# Fitting a nanobody to a DUF2203 domain

A bulky tryptophan sits on one helix of the target, a DUF2203 domain-containing protein from Chloroflexota. The site around it is mostly helical, with greasy side chains set among polar and charged ones. Every structure and outcome here is computed, and none comes from an assay.

Target sequence: MPPRLFTLAEANALLPQARQLVATMLDARQEILDLQPRLWPAVEKAVYNGGSKTLSEAARQIIIIQDVLLALADLGIQVKDINTGLIDFPARYQGRIVLLCWQWDEPSVQFWHDVDDGFAGRKPTSSWE

Starting nanobody (VHH): EVQLVESGGGTVQPGGSLRLSCEVSGTTSGLKLWGWDRQAPGKQRELVATITAYGITVYADSVKGRFAISRDKDKNTVYLEMNNLKPEDTAVYYCDVFSLDLRTGRITVSWGQGTQVTVSS

Predicted complex (target, then binder):
Amino acid sequence: MPPRLFTLAEANALLPQARQLVATMLDARQEILDLQPRLWPAVEKAVYNGGSKTLSEAARQIIIIQDVLLALADLGIQVKDINTGLIDFPARYQGRIVLLCWQWDEPSVQFWHDVDDGFAGRKPTSSWE
Amino acid sequence: EVQLVESGGGTVQPGGSLRLSCEVSGTTSGLKLWGWDRQAPGKQRELVATITAYGITVYADSVKGRFAISRDKDKNTVYLEMNNLKPEDTAVYYCDVFSLDLRTGRITVSWGQGTQVTVSS
Repeated sequence: MPPRLFTLAEANALLPQARQLVATMLDARQEILDLQPRLWPAVEKAVYNGGSKTLSEAARQIIIIQDVLLALADLGIQVKDINTGLIDFPARYQGRIVLLCWQWDEPSVQFWHDVDDGFAGRKPTSSWE
Repeated sequence: EVQLVESGGGTVQPGGSLRLSCEVSGTTSGLKLWGWDRQAPGKQRELVATITAYGITVYADSVKGRFAISRDKDKNTVYLEMNNLKPEDTAVYYCDVFSLDLRTGRITVSWGQGTQVTVSS
């Protein structure tokens, strides 16, 4: 299947839905971090009392993240960093494929970069014609 | 970067058994959880089983007593033994690896392309 290409207007129109998905992903990430001291090596010497309940909750949060990644992919959106909520929308600019770039909790899609440049190389969409 | 390759799927009759394997390569340091999840046609993806580095396991209620997850550290491979299979176990099964870097708090999740399990007469 060819990748979906967005105009700036289409990316911003889809952003409310994408924002909800990213928020869900970041909430699940935070739940996992909150469970970390009870689950992982900082307490590794402990026989894990109640461990199946805590492990079950961590696993549930991981599945939530996976579901969000799949849902965003189905919309044609690329997740670039789970930890910062960074997503890209493939787009065409001046005959080439570029990426419209949005990071949690920016008010709109306002930046873009070439495929190889990443977040650090992003430029304002005000430079678009 | 972590790569996962699942194998062992196939078609069996009800009551049959299969063993899924997931070879994990490109492993880096950090805390890991290994798991299997599945997605049946028209249904949401669901947890099947999870295992920690210390051998603590969790199973979905629908598979308890029938499925067993295990890990071979030397082969860096995760297994799912599936016994007494039922038609409702028909799904694509995905291996996944969750990693947490304790120094940075960064989380990564990787999964394979899946392996089909079909339980039918």

Numbering runs sequentially along each chain rather than by an antibody scheme. Substitutions are always in the binder, whose three variable loops are CDR1, CDR2 and CDR3. Each variant is built on, and compared with, the best design so far, called the parent.

## Variant 1

Q: What do K32S, Y54W, L100T and I107Y do?

A: They are predicted to diminish binding sharply. In the parent, binder L100 touches target Q36 and W40 (that tryptophan), while I107 lies against target R29, I32 and L33. Binder Y54 meets target E44, and K32 grazes W40. The variant has no reliable pose, so any damage from making these nonpolar CDR3 residues more polar is only inferred.

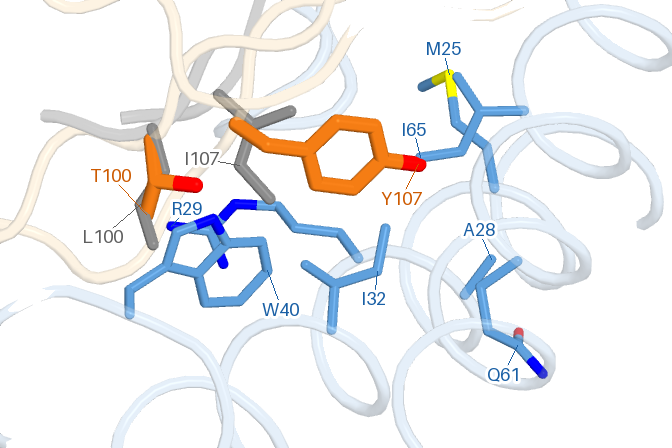
I107Y and L100T on the parent's pose near target R29, I32 and W40, with old side chains gray, new ones orange and target residues blue. Here and below, any dashes link polar atoms that lie close in one sampled model; a bond that most other predictions lack is treated as absent in the text.

## Variant 2

Q: How does the binder fare with L31D, F98A, G105P and R106D?

A: The modelled interaction gets much weaker, and the pose becomes uncertain. Alanine removes the ring that binder F98 lays on target I32, W40 and I62. Aspartates replace binder L31, beside target W40, and R106, which forms a salt bridge with target D81. Proline constrains the backbone where binder G105 hydrogen-bonds to target R29. Any of these could contribute.

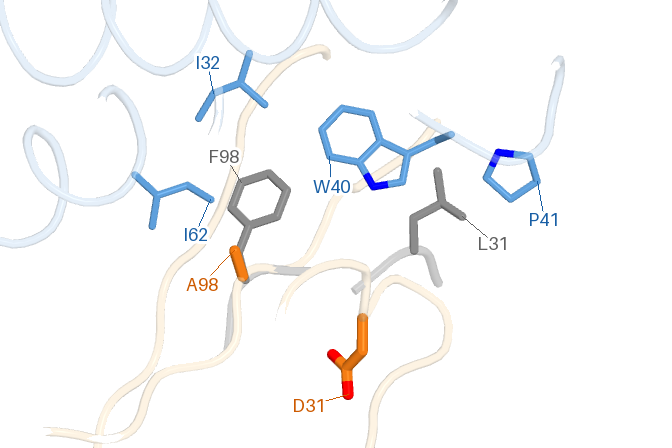
F98A and L31D on the parent's pose, with target I32, W40 and I62.

## Variant 3

Q: What follows from R106N and I107S in CDR3?

A: Predicted binding falls steeply, with no dependable pose. Asparagine lacks the charge that pairs with target D81. Serine could keep the parent's backbone hydrogen bond from position 107 to target N83, but offers little to cover target I32 and L33.

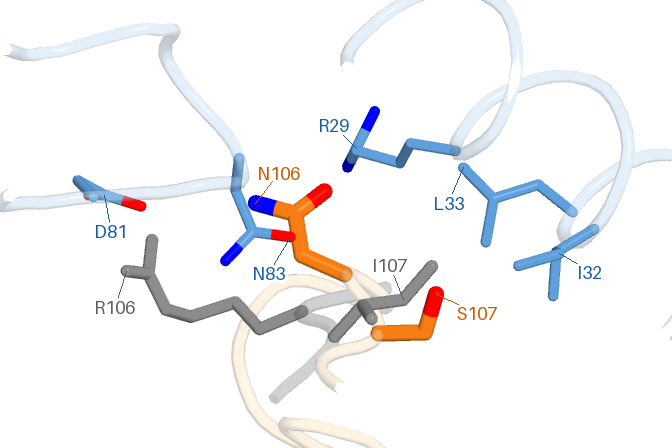
I107S and R106N on the parent's pose, with target I32, L33, D81 and N83.

## Variant 4

Q: What happens with T52E, F98H, R106K and I107V?

A: The modelled interaction gets far weaker, and the binder cannot be placed with confidence. Glutamate brings charge to where binder T52 touches target L55. Histidine is more polar than phenylalanine and valine is smaller than isoleucine, so both may cover target I32 less well. Lysine keeps the charge at 106.

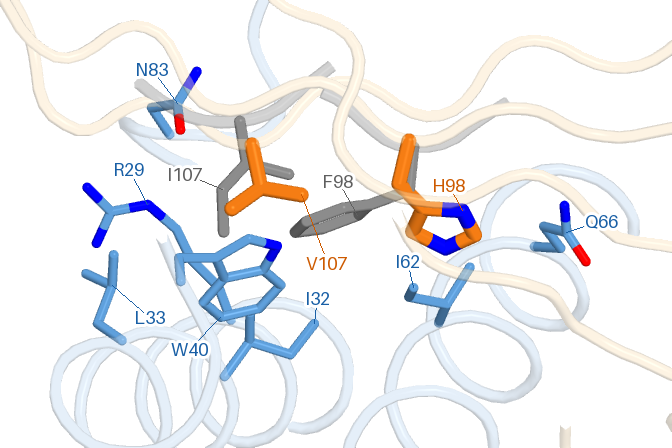
I107V and F98H on the parent's pose, with target I32, L33, W40 and I62.

## Variant 5

Q: How do R106V and V109A in CDR3 affect the interaction?

A: The pair is predicted to diminish binding. Valine cannot form the salt bridge to target D81, and alanine trims the side chain resting on target Q66. With the pose unsettled, both explanations are tentative.

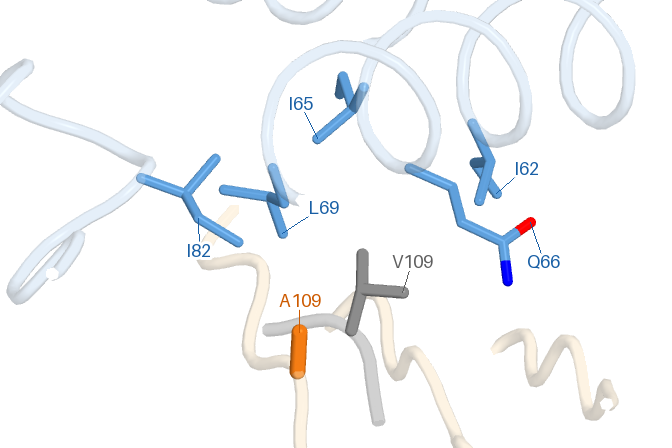
V109A with target I62, I65, Q66 and L69.

## Variant 6

Q: What is the effect of T50N and Y54F in CDR2?

A: Modelled binding drops heavily, leaving no trustworthy pose. Binder T50 only brushes target L55 and A59, and Y54, which meets target E44, loses just a hydroxyl. These contacts do not explain so large a drop.

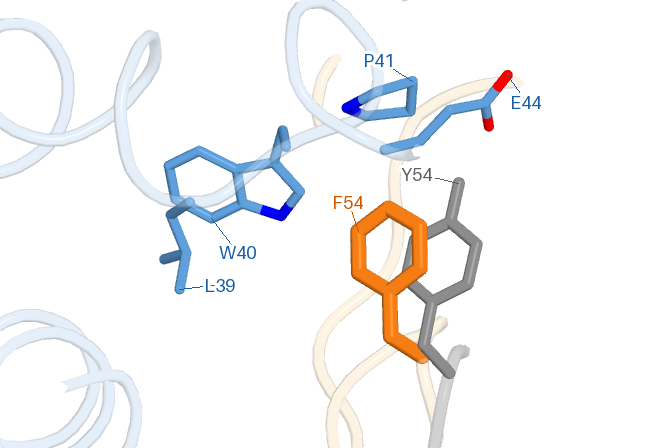
Y54F on the parent's pose, with target W40, P41 and E44.

## Variant 7

Q: What comes of L31M, D96R, L102W and V109L?

A: They are predicted to boost binding greatly, and this variant becomes the parent. Binder L109 reaches target I62 and I65 as well as Q66, while R96 trades the aspartate's hydrogen bond with Q66 for packing against I62. Binder W102 rests on target W40, whereas the leucine touched Q36. In CDR1, M31 leaves W40 for target L39 and V43.

Nearby, binder F98 and L33 lose touch with W40, and L100 gains target L33. Longer side chains covering more nonpolar surface plausibly explain the gain, though no single substitution can claim it.

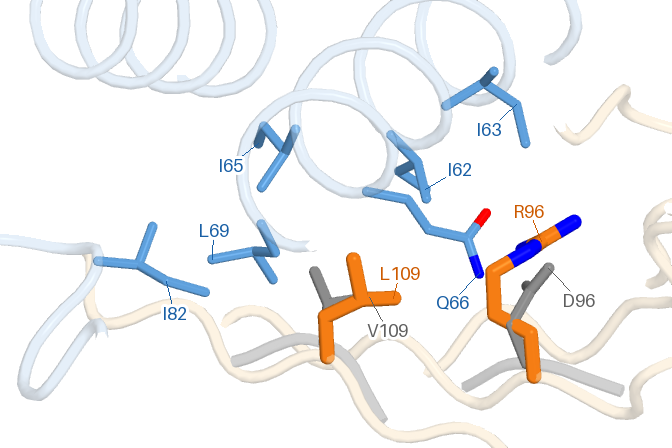
V109L and D96R with target I62, I65, Q66 and L69.

## Variant 8

Q: What do T57Y and V58R in CDR2 do?

A: The modelled interaction gets much weaker, without a credible pose. Binder T57 has no lasting target contact, while V58 sits against target L55. A long, charged arginine may suit that leucine poorly, but the added tyrosine could also be responsible.

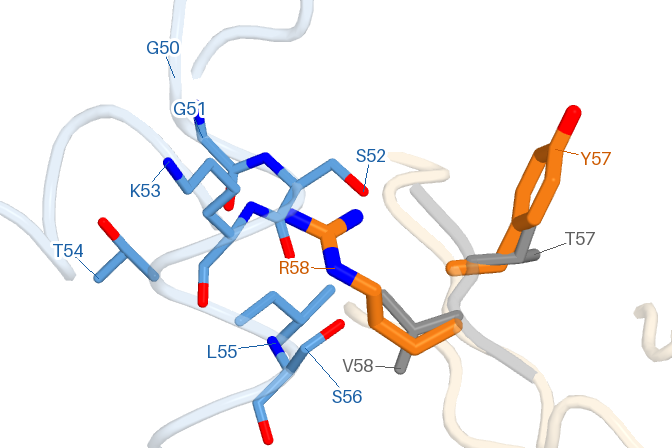
V58R and T57Y on the parent's pose, with target S52, L55 and S56.

## Variant 9

Q: How does the binder fare with R96D and L109I?

A: This pair is predicted to diminish binding. The restored aspartate only skims target Q66, and isoleucine, which branches closer to the backbone than leucine, keeps target I65 and Q66. Neither reaches target I62, which suggests that covering it matters.

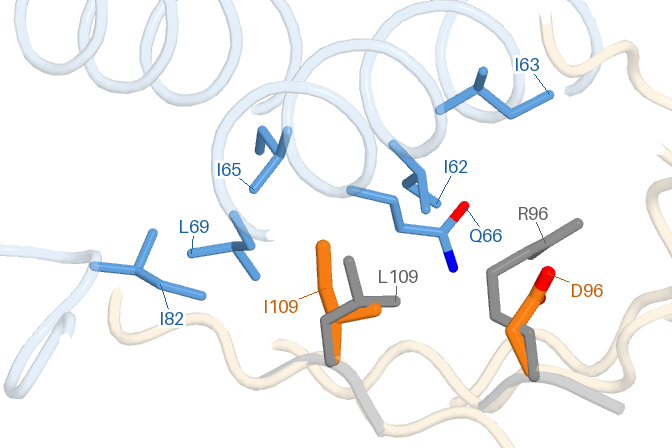
L109I and R96D with target I62, I65 and Q66.

## Variant 10

Q: What follows from R96T and F98L in CDR3?

A: A large loss of binding is predicted. The short threonine gives up target I62 and hardly meets Q66. Binder L98 keeps I62 but loses target I32, which binder I107 now touches. Both new side chains probably fill this hydrophobic patch less completely.

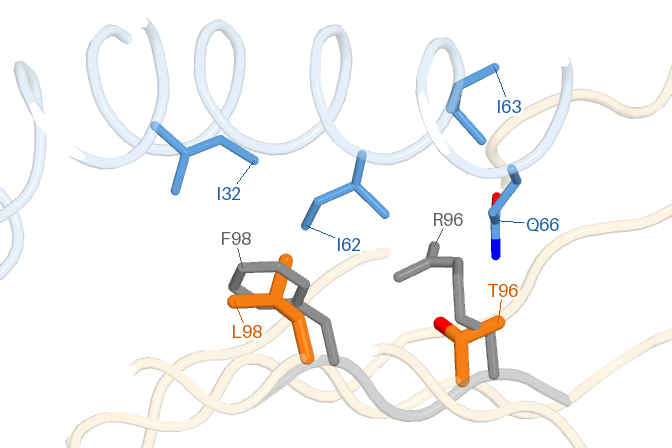
F98L and R96T with target I32, I62 and Q66.

## Variant 11

Q: What happens with Y54K and G105F?

A: The modelled interaction gets stronger, and both substitutions pass into a new parent. Binder F105 keeps glycine's backbone hydrogen bond to target R29 and adds a ring against target L33. Binder K54 loses the tyrosine's contact with target V43 but stays beside E44, where positive charge may help, although no salt bridge is seen. Either substitution could supply the gain.

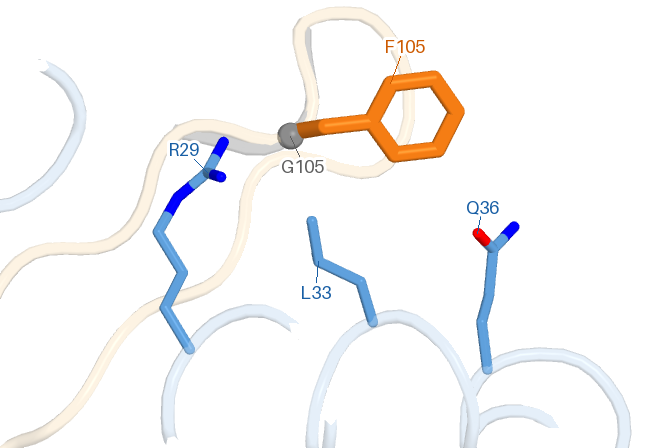
G105F with target R29, L33 and Q36.

## Variant 12

Q: What is the effect of R96I, F98W, L100K and R106Y?

A: They are predicted to diminish binding severely, and no firm pose emerges. Isoleucine shortens the reach toward target I62, tryptophan may crowd I32, lysine brings charge to target L33, and tyrosine forfeits the charge pairing with D81. Their effects cannot be separated.

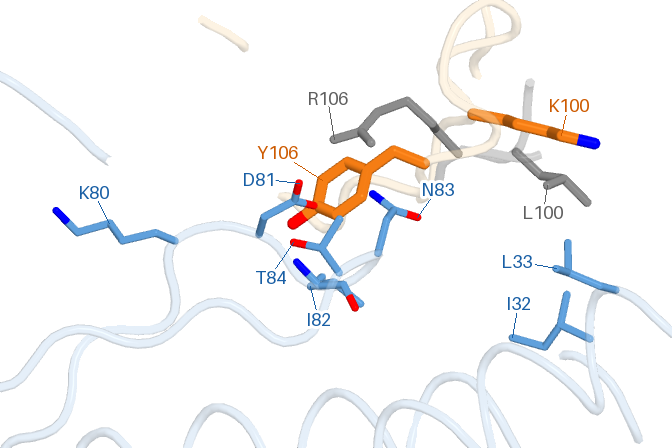
R106Y and L100K on the parent's pose, with target L33, D81 and N83.

## Variant 13

Q: What comes of F98R and R106S?

A: Modelled binding is far weaker, and the binder's placement is doubtful. Arginine would put a charge against target I32 and I62, likely a poor exchange for a nonpolar ring. Serine also abandons the salt bridge to target D81.

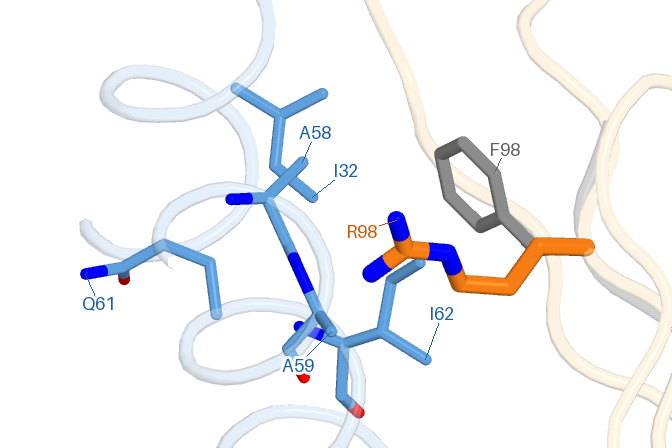
F98R on the parent's pose, with target I32, Q61 and I62.

## Variant 14

Q: What do K54A, V58Q, W102L and R106Q do?

A: The modelled interaction gets weaker. New hydrogen bonds do appear, from binder A54's backbone to that of target V43, from Q58 to target S56, and from Q106 to target N83. However, the salt bridge to target D81 goes, and binder L102 keeps target W40 but loses Q36. Hydrogen bonds near the surface compete with water and may not repay such losses.

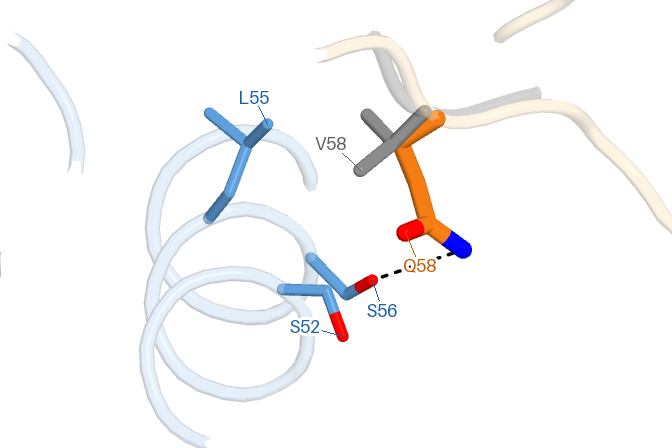
V58Q with target S52, L55 and S56.

## Variant 15

Q: How does the binder fare with I56V, V58A, F105K and R106K?

A: Predicted binding is essentially unchanged, so the parent stays. The smaller binder V56 and A58 keep target L55 and add A42 and S52/S56, respectively. Binder K105 retains the contacts with target R29 and L33, so a ring is not needed to make them.

Binder K106 still touches target N83 but makes no salt bridge to D81, and the framework loses some contacts with target I63, Q66 and L70. Gains in CDR2 may offset these losses, so the bridge appears dispensable in this combination.

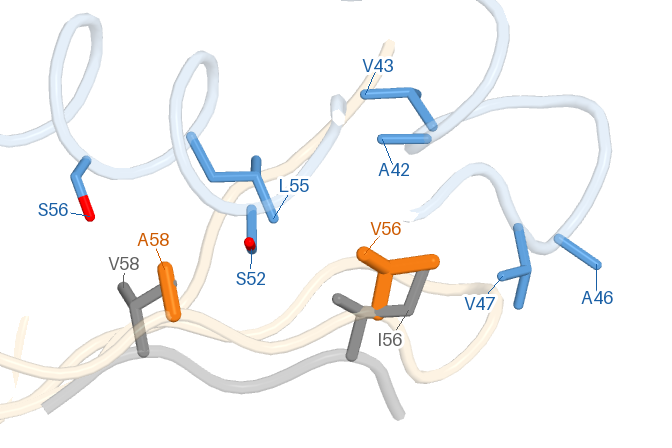
I56V and V58A with target A42, S52, L55 and S56.

## Variant 16

Q: What follows from M31A, F98W, L100Q and R106Y?

A: They are predicted to diminish binding greatly, with no convincing pose. Alanine is probably too short for target L39 and V43, and glutamine is a more polar partner for target L33. F98W and R106Y recur from variant 12, again possibly crowding target I32 and I62 and leaving D81 unpaired.

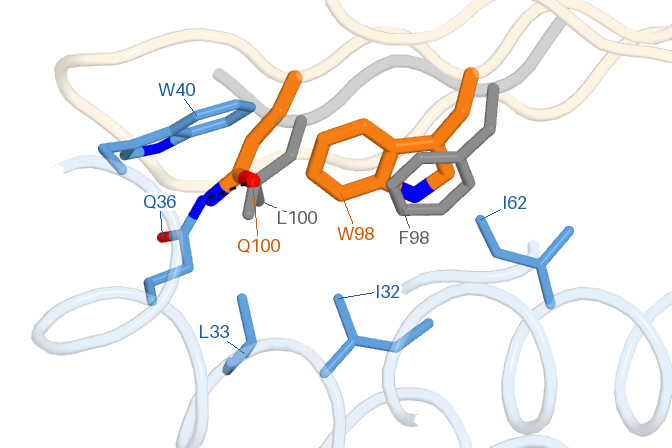
F98W and L100Q with target I32, L33, W40 and I62.

## Variant 17

Q: What happens with T52I, F98Y, R106S and L109Y?

A: The modelled interaction gets far weaker, and its geometry is unresolved. Both tyrosines add bulk and a hydroxyl near target I62, where they may not fit. Serine removes the charge facing target D81, and isoleucine enlarges the residue against target V43 and L55. The cause remains open.

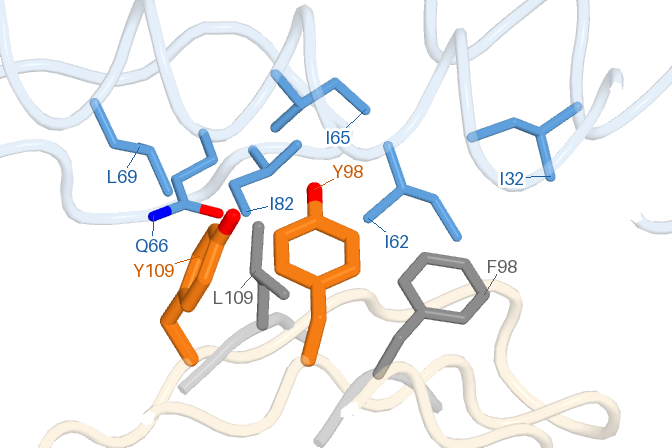
L109Y and F98Y with target I32, I62, I65 and Q66.

## Variant 18

Q: What is the effect of L33Q and I107L?

A: Predicted binding declines steeply, with no reliable pose. Binder L33 lies lightly against target V43, L55, A58 and I62, nonpolar surroundings that may disfavor glutamine. Binder I107 touches target R29 and I82 and hydrogen-bonds through its backbone to N83, a fit that leucine's different branching might disturb.

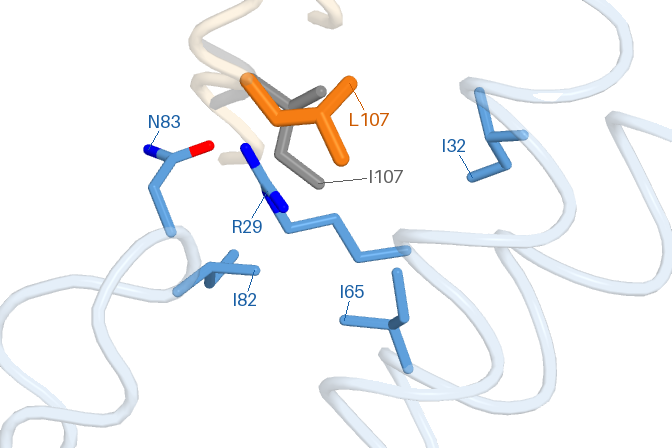
I107L with target R29, I32, I82 and N83.

## What the target wants from a binder

The best design is variant 11, carrying L31M, Y54K, D96R, L102W, G105F and V109L. Its modelled interface is confident, and it is predicted to bind much more strongly than the starting nanobody.

Final sequence: EVQLVESGGGTVQPGGSLRLSCEVSGTTSGMKLWGWDRQAPGKQRELVATITAKGITVYADSVKGRFAISRDKDKNTVYLEMNNLKPEDTAVYYCRVFSLDWRTFRITLSWGQGTQVTVSS

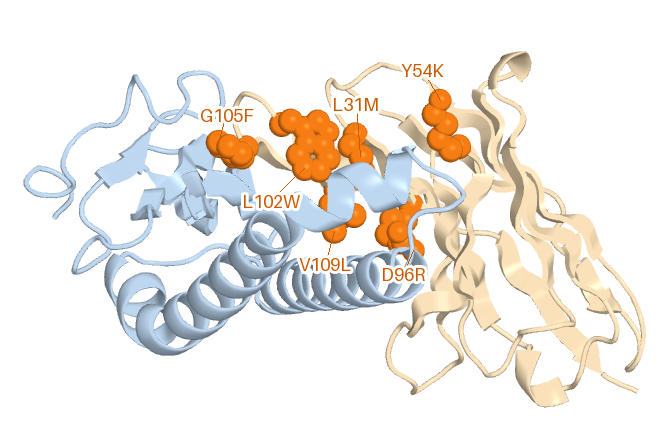
The final complex, with the target pale blue, the binder pale orange and side chains that differ from the start as orange spheres.

The predictions favor a CDR3 that covers the target's hydrophobic helical surface. Binder F98 spans target I32 and I62, with the long R96 and L109 also reaching I62. Binder L100 and F105 meet target L33, and W102 covers Q36 and W40. Binder I107 sits against target R29 and I82, backbone hydrogen bonds run from 105 and 107 to target R29 and N83, and R106 pairs with D81.

Elsewhere, the models favor a long nonpolar residue at binder 31 for target L39 and V43, and modest side chains at 52, 56 and 58 around target L55. Binder K54 lies beside target E44. The unchanged framework residues D37, R45, L47 and W111 line the target helix from A59 to L70.

The predictions argue against replacing binder F98 or I107, since every variant that does so loses heavily, though always alongside other substitutions. They also disfavor shortening R96 or placing polar side chains against the nonpolar patches. Arginine is the safest choice at 106, although one variant holds level with lysine. Overall, they favor well-fitted nonpolar coverage over sheer bulk or extra hydrogen bonds.